# Side-chain replacements in a nanobody against the molybdopterin synthase sulfur carrier subunit

The starting design was a nanobody modelled against a largely helical face of the bacterial molybdopterin synthase sulfur carrier subunit. All structures and binding effects described here, however plausible, were computed rather than measured.

Target sequence: MKIKLLGFGIVREIFGNQSIEIDVDEGLTVSGLRGVLETKYPKMMSLKSYMIALDEEYADENQEISNLHEIAVIPPVSGG

Starting nanobody: QVQLVESGGGLVQPGGSLRLSCVASGFTYSSDTYEAMGWFRQAPGKEREGLSLIDSRGSVITSYSDSVKGRFTISRDNAKNTVYLQMNSLKPEDTAVYYCVARRVIRFRSIWYWGQGTQVTVSS

A model of the two together, with the target as the first chain:
Amino acid sequence: MKIKLLGFGIVREIFGNQSIEIDVDEGLTVSGLRGVLETKYPKMMSLKSYMIALDEEYADENQEISNLHEIAVIPPVSGG
Amino acid sequence: QVQLVESGGGLVQPGGSLRLSCVASGFTYSSDTYEAMGWFRQAPGKEREGLSLIDSRGSVITSYSDSVKGRFTISRDNAKNTVYLQMNSLKPEDTAVYYCVARRVIRFRSIWYWGQGTQVTVSS
């Protein structure tokens, strides 16, 4: 299935666009999506943490992703 | 302490095959730990390139390089804590150091562990 990911802040710069599309197998979990992102975009590994939201709610790592989800990749907020 | 030990690298002719192995030790599971193993490679003068991950259920988390699709296959044996990379139809451009990796997710954070790497050289 093809999914669309919205990048925010530094993640947008890492993606090279405000959004990217990737092909993934059905049944991919949020934890699995982190693996896809960090292997495709190694600079994601330098973020200490980042949140994945499905349909505007932060998702559990076991939650399965569908092509109907609005998927956001949200970097950590840093002060200063 | 997590350790990853690669084996199976070496010199091979174009068109040949190699099977890389990586044994993991020192993993301790917790209720919120999510784990995958896999392979990266780094060719001379290039950035590291992710090849494939496979999770503890045996699900393959997409090969990231079109140049290896259909030629490389990841698999794992959970009883042996071992991940394999079968590389077929090898080309000179596959020459690289191949790194075994493991990934754990703890509290929304990926923690990556790296092996020392094994050299694969494809030359006539």
């Amino acid at each position: 299935m093809k999914i669309k990911l919205l990048g925010f802040g530094i993640v947008r710069e890492i993606f090279g666009n405000q959004s990217i599309e990737i092909d993934v197998d059905e049944g991919l979990t949020v934890s699995g999506l982190r693996g896809v992102l960090e292997t495709k975009y190694p600079k994601m590994m330098s973020l200490k943490s980042y949140m994945i939201a499905l349909d505007e709610e932060y998702a559990d790592e076991n939650q399965e992703i569908s092509n109907l989800h609005e998927i956001a990749v949200i970097p950590p907020v840093s002060g200063g | 302490q997590v350790q990853l030990v690669e084996s199976g690298g070496g010199l091979v002719q174009p068109g040949g095959s190699l099977r890389l192995s990586c044994v993991a030790s020192g993993f301790t599971y917790s209720s919120d730990t999510y784990e995958a193993m896999g392979w990266f490679r780094q060719a001379p003068g290039k950035e590291r390139e992710g090849l494939s991950l496979i999770d503890s259920r045996g699900s393959v988390i997409t090969s990231y390089s079109d140049s290896v699709k259909g030629r490389f296959t990841i698999s794992r044996d959970n009883a042996k804590n071992t991940v394999y990379l079968q590389m077929n139809s090898l080309k000179p451009e596959d020459t690289a150091v191949y790194y075994c990796v493991a990934r754990r997710v703890i509290r929304f954070r990926s923690i990556w562990y790296w092996g020392q790497g094994t050299q694969v050289t494809v030359s006539s």

Residues are numbered sequentially along each chain, without an antibody numbering scheme. In the binder's CDR3, S110 and W112 hydrogen-bonded to target E38, R103 bonded to the backbone of target S31, and V105 lay against target R34 and E61. Binder F108 and R109 reached target M51 and K48, respectively.

Y34 of CDR1 rested on target S31, E61 and N62, while L53 and I61 of CDR2 covered target G35 and V36. The binder's framework took part too, with F40 and W114 meeting target M45.

## Trial 1: S110R

Replacing binder S110 with arginine lowered predicted affinity. The serine had hydrogen-bonded to target E38. Arginine could in principle pair with that glutamate, but the variant had no reliable pose from which to read an explanation.

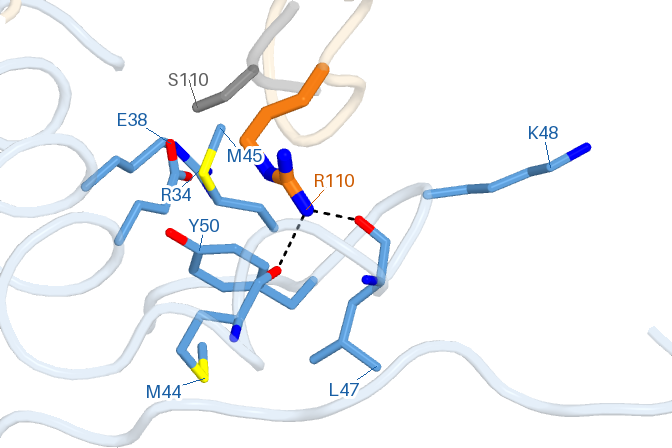
S110R near target E38, K48 and Y50, with the old side chain gray, the new one orange and target residues blue. Each close-up shows one of several predicted models, with close polar atoms joined by dashes; only those that persist from model to model count as bonds in the text.

## Trial 2: V105R

V105R ranked worse than the starting design. The valine had sat against target R34 and E61, and the variant could not be placed with confidence. A long, positive side chain may have been hard to accommodate beside the target's arginine.

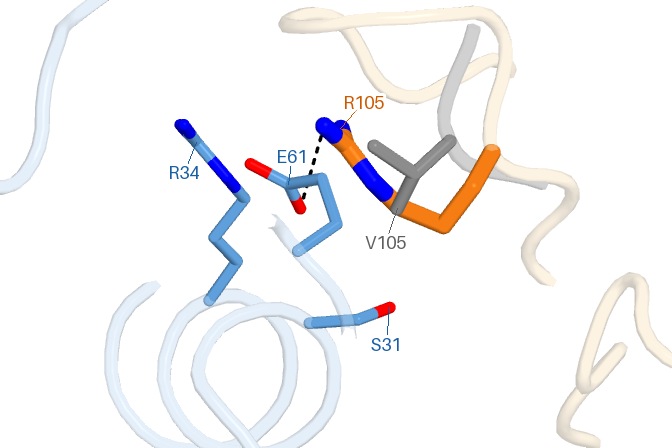
V105R with target S31, R34 and E61.

## Trial 3: S110G

S110G left predicted affinity about the same. The hydrogen bond to target E38 disappeared and the pose shifted: binder Y34 traded target E61 and N62 for G32, and binder T62 reached target V36. The serine's bond thus seemed dispensable, or was offset by the rearrangement. The starting design remained the current lead.

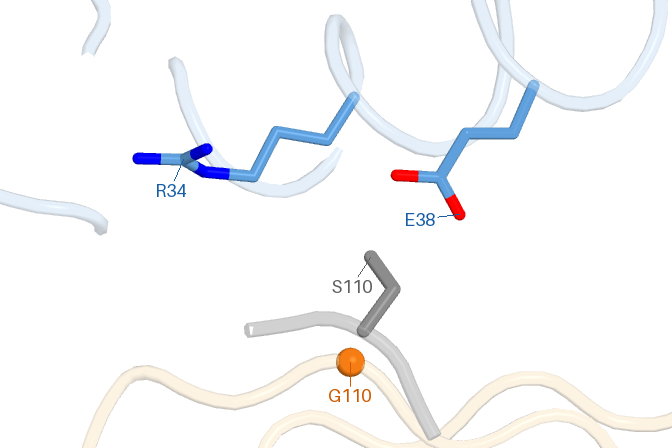
S110G beside target R34 and E38.

## Trial 4: Y34F and S110I

Together, Y34F and S110I were predicted to impair binding. Each removed a hydroxyl, one from the ring lying on target S31, E61 and N62, the other from the partner of target E38. No dependable pose emerged, and neither replacement could be blamed alone.

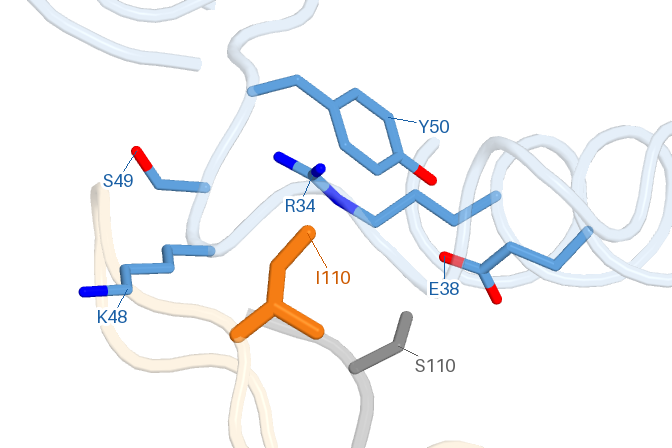
S110I among target R34, E38, K48 and Y50.

## Trial 5: L53Y and R103Q

The pair L53Y and R103Q was expected to reduce affinity. Both original residues had lain over target G35, and the arginine had also bonded to the backbone of target S31. Tyrosine may have been too bulky so close to the helix, but the uncertain pose left the cause open.

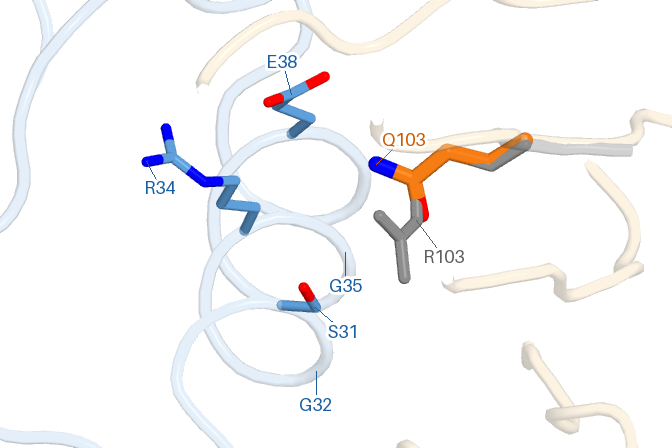
R103Q near target S31, R34 and G35.

## Trial 6: R103L and R109Q

With R103L and R109Q, predicted affinity was far higher, and this variant became the current lead. Binder L103 lacked the arginine's hydrogen bond and only grazed target G35, while binder Q109 kept little contact with target K48. Binder Y34 and V105 left target E61 and gained target G32 and S31, respectively.

These contacts did not explain so large a gain. Removing positive charge near target R34 and K48 may have eased repulsion, although the share of each replacement was unknown.

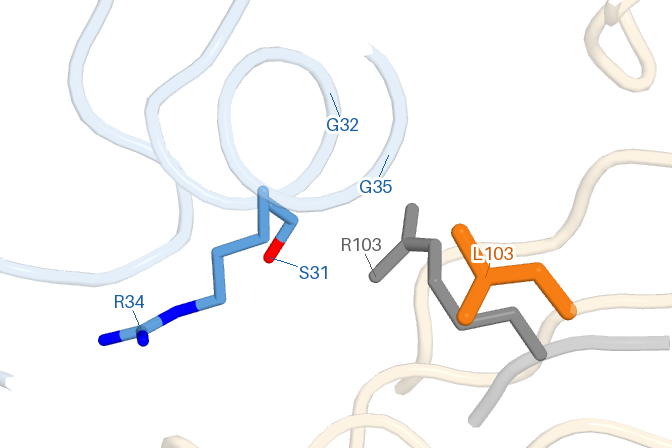
R103L with target S31, G32, R34 and G35.

## Trial 7: Y34S

Y34S ranked worse than the new lead. The tyrosine had covered target S31 and G32, whereas serine scarcely reached S31. Binder I61 also lost target G32 and V36. A new backbone hydrogen bond from binder F108 to target E61 apparently did not make up for the thinner coverage of the helix.

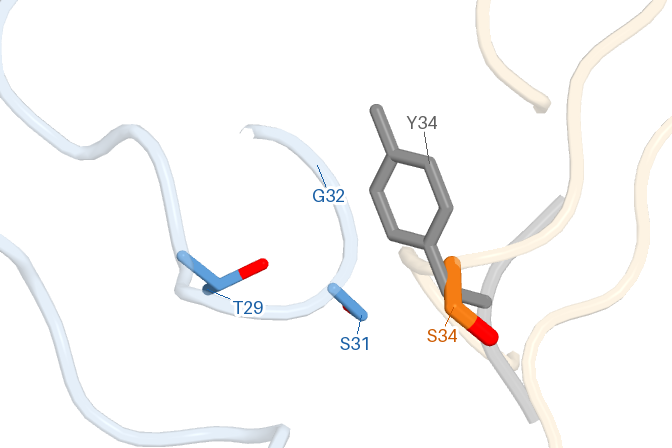
Y34S beside target T29, S31 and G32.

## Trial 8: S110R

S110R, now made alongside L103 and Q109, was predicted to improve binding and was carried forward. Where serine had offered just a hydrogen bond to target E38, arginine formed a salt bridge with it and lay against target R34 and Y50. It also hydrogen-bonded to the backbone of target M44, L47 and K48.

Backbone carbonyls where a helix gives way to a loop are natural partners for arginine's broad, hydrogen-donating tip. Yet the same replacement had ranked worse in trial 1. Its value depended on context, perhaps because binder R103 and R109 had already made CDR3 too positive.

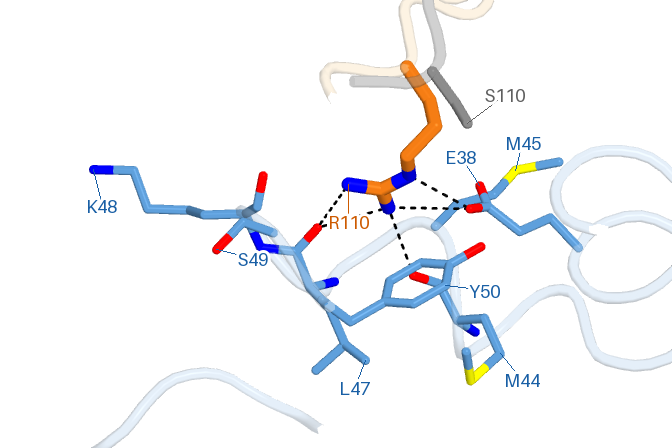
S110R with target E38, M44, L47, K48 and Y50.

## Trial 9: V105T

Predicted affinity was much lower with V105T. Threonine resembles valine in size, but it barely kept the contact with target S31. Binder R110 lost its bond to the backbone of target M44 and came near the like-charged target R34, while binder F108 lost target M51. A nonpolar side chain here may have helped to position the rest of CDR3.

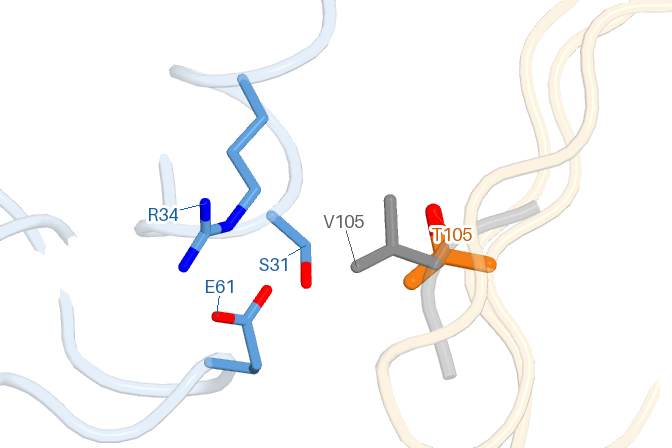
V105T near target S31, R34 and E61.

## Trial 10: L103Q and R110L

Combining L103Q with R110L ranked far worse than the current lead, and no trustworthy pose was found. Binder L103 had only brushed target G35, whereas R110 had supplied a salt bridge and backbone bonds that a leucine side chain cannot form. That loss was a plausible cause, though this trial did not isolate it.

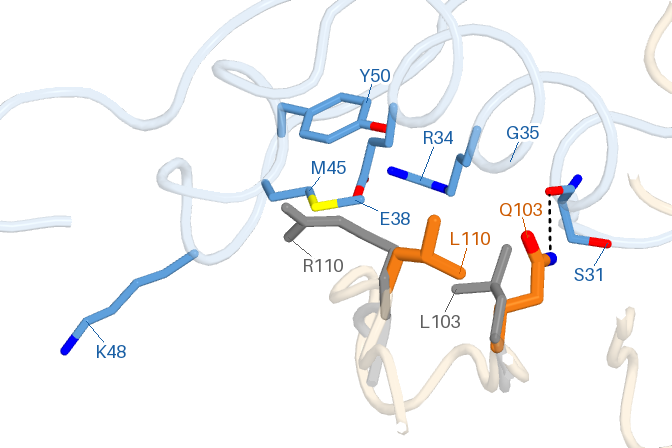
R110L and L103Q with target G35, E38, K48 and Y50.

## Trial 11: V105E and F108A

V105E with F108A was expected to reduce affinity sharply. The glutamate hydrogen-bonded to target S31 but sat against target E61, another negative charge. Alanine gave up the phenyl ring's contacts with target M51 and E61. As with V105T, binder R110 lost its bond to target M44 and approached target R34, suggesting a similar disturbance of the loop.

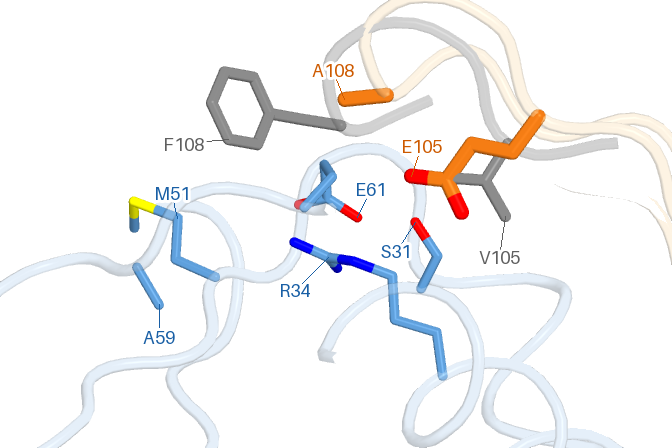
V105E and F108A among target S31, R34, M51 and E61.

## Trial 12: F108G

F108G was expected to enhance affinity, and it joined the current lead. The phenylalanine had rested on target M51 and E61, while glycine only skimmed target R34 and E61, so the contacts did not account for the gain. Glycine's backbone freedom may have let CDR3 settle with less strain. Loss of the ring alone now seemed an unlikely explanation for trial 11.

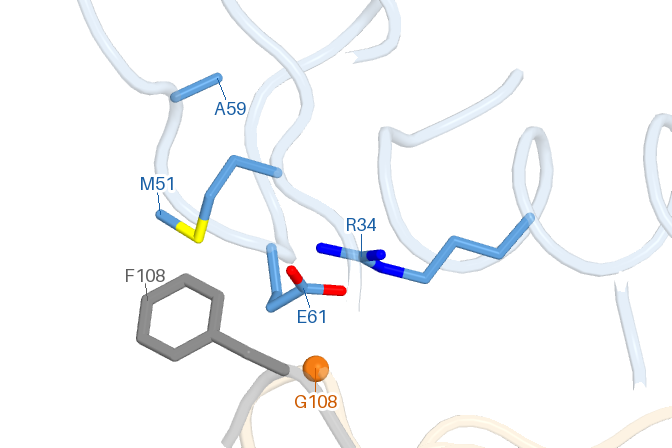
F108G with target R34, M51 and E61.

## Trial 13: L103Q and R110V

L103Q and R110V together gave far lower predicted affinity. The model could not settle on a placement for this variant. Like leucine in trial 10, valine had no means of reproducing the arginine's bonds to target E38 and the nearby backbone. The effect of glutamine near target G35 again could not be separated.

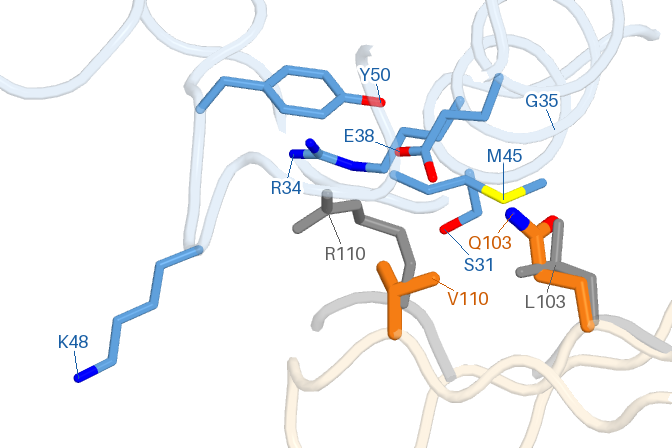
R110V and L103Q, laid onto the earlier design's pose, near target G35, E38 and Y50.

## Trial 14: R110N

On its own, R110N was predicted to impair binding severely. Asparagine still touched target R34 and hydrogen-bonded to target E38, but the salt bridge, the backbone bonds and the contact with target Y50 were gone. Polarity was apparently insufficient without arginine's reach and charge.

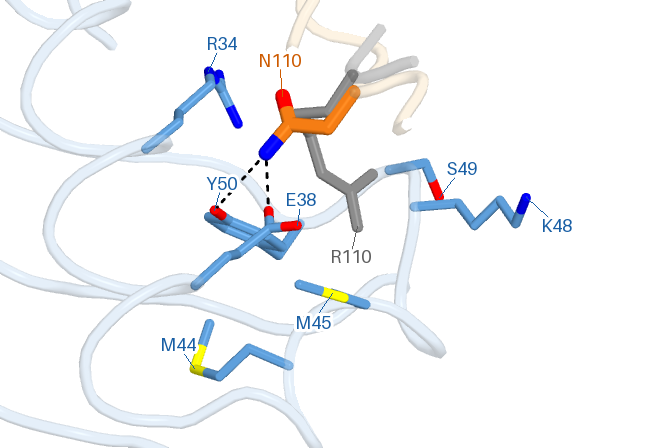
R110N beside target R34, E38, M44 and Y50.

## Trial 15: R110Y

The R110Y variant ranked far worse. Its ring kept contact with target R34 and Y50 but made none of the arginine's bonds to target E38 or the backbone. Filling the space therefore seemed a poor substitute for satisfying these polar groups.

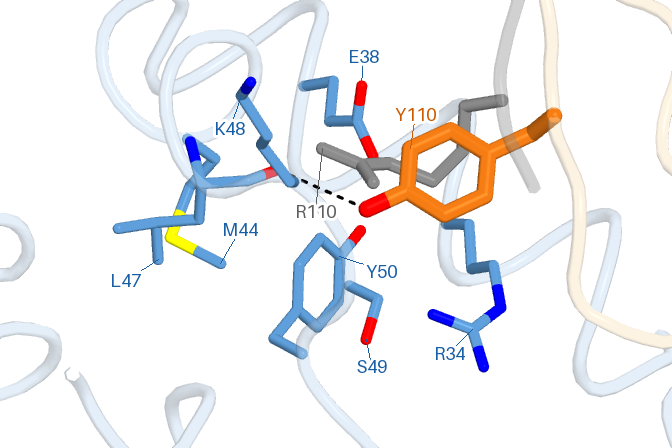
R110Y among target R34, E38, K48 and Y50.

## Trial 16: V60I

Predicted affinity was essentially unchanged by V60I, and the current lead kept its valine. Either side chain at this CDR2 position made only glancing contact with target D25, so the extra carbon probably had little to act on.

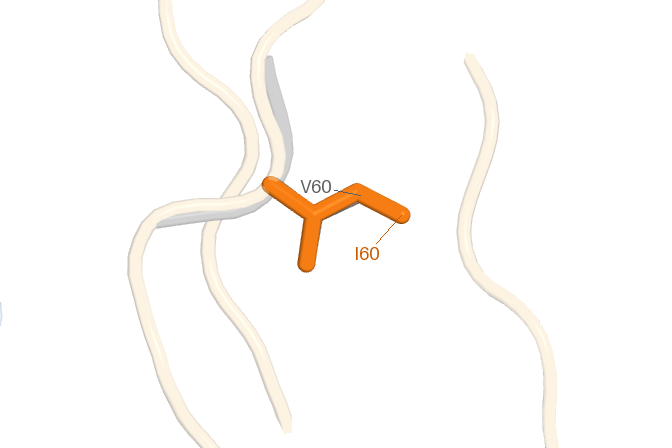
V60I, with no target residue close enough to be drawn.

## Trial 17: L53S

L53S was expected to reduce affinity greatly. Leucine had covered target G35 and T39, while serine made no lasting contact. Binder I61 also lost target G32, and binder T62 lost target V36. Glycine leaves a shallow hollow on a helix, and leucine probably filled this one while supporting the neighbouring CDR2 contacts.

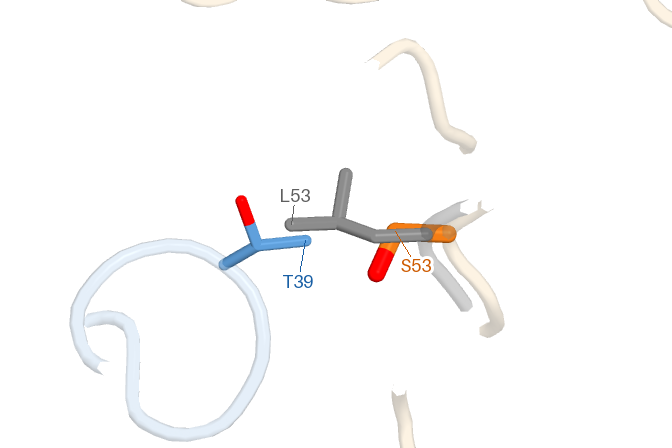
L53S near target T39, with the old binder laid onto the new pose.

## Trial 18: V105S and R110S

The double replacement V105S and R110S had much lower predicted affinity. Binder S105 only lightly touched target S31, R34 and E61, and binder S110 retained just a hydrogen bond to target E38 in place of the arginine's network. Earlier single replacements at these positions suggested that both could have contributed.

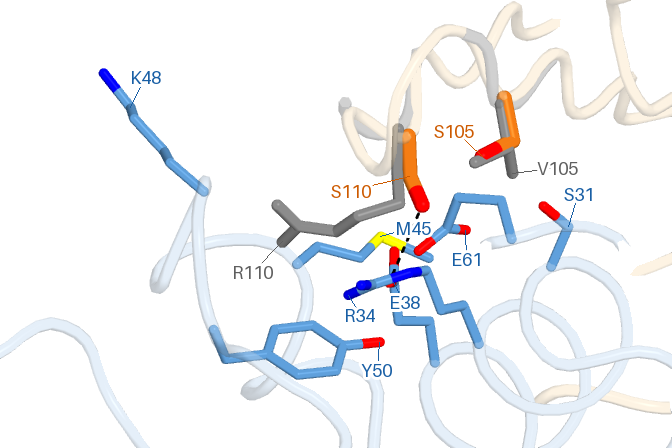
R110S and V105S with target S31, R34, E38 and E61.

## Trial 19: Y34R and G108Y

Y34R with G108Y ranked far worse than the current lead. The new arginine kept target S31 but lost target G32. The new tyrosine reached target M51 and made a backbone hydrogen bond to target E61, while binder F40 lost target P42. Added positive charge or lost loop flexibility may have outweighed the new contacts.

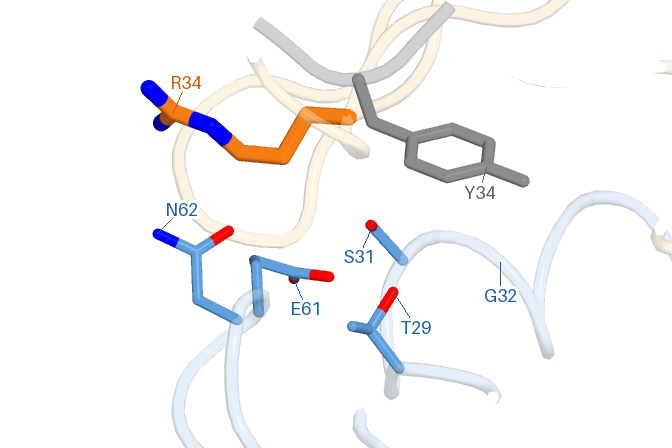
Y34R near target S31, G32, E61 and N62.

## The final design

The best design of the series came from trial 12 and carried R103L, F108G, R109Q and S110R. It ranked far better than the start, and its interface was predicted with confidence.

Final nanobody: QVQLVESGGGLVQPGGSLRLSCVASGFTYSSDTYEAMGWFRQAPGKEREGLSLIDSRGSVITSYSDSVKGRFTISRDNAKNTVYLQMNSLKPEDTAVYYCVALRVIRGQRIWYWGQGTQVTVSS

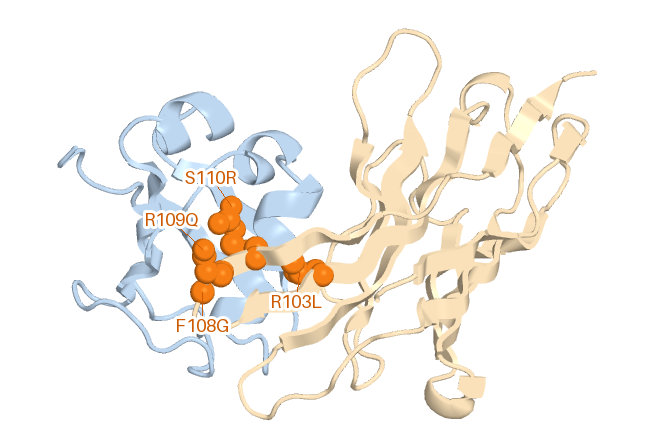
The final complex, with the target pale blue, the binder pale orange and the side chains that differ from the start as orange spheres.

## What this target wants from a binder

The predictions favored arginine at binder position 110, where it could pair with target E38 and reach the backbone of target M44, L47 and K48. Neither asparagine nor tyrosine could stand in for it. Its benefit appeared only after the arginines at binder positions 103 and 109 had become leucine and glutamine.

Along the target helix from S31 to T39, the predictions favored aromatic or nonpolar coverage by binder Y34, L53 and V105. Binder F40, I61, T62, W112 and W114 extended the modelled interface, and binder S63 bonded to the backbone of target D23, although none of these was varied. At binder position 108, glycine was preferred to phenylalanine despite making less contact.

The choices to avoid, by these predictions, were serine at binder positions 34 and 53, polar or charged side chains at 105, and a crowd of arginines in CDR3.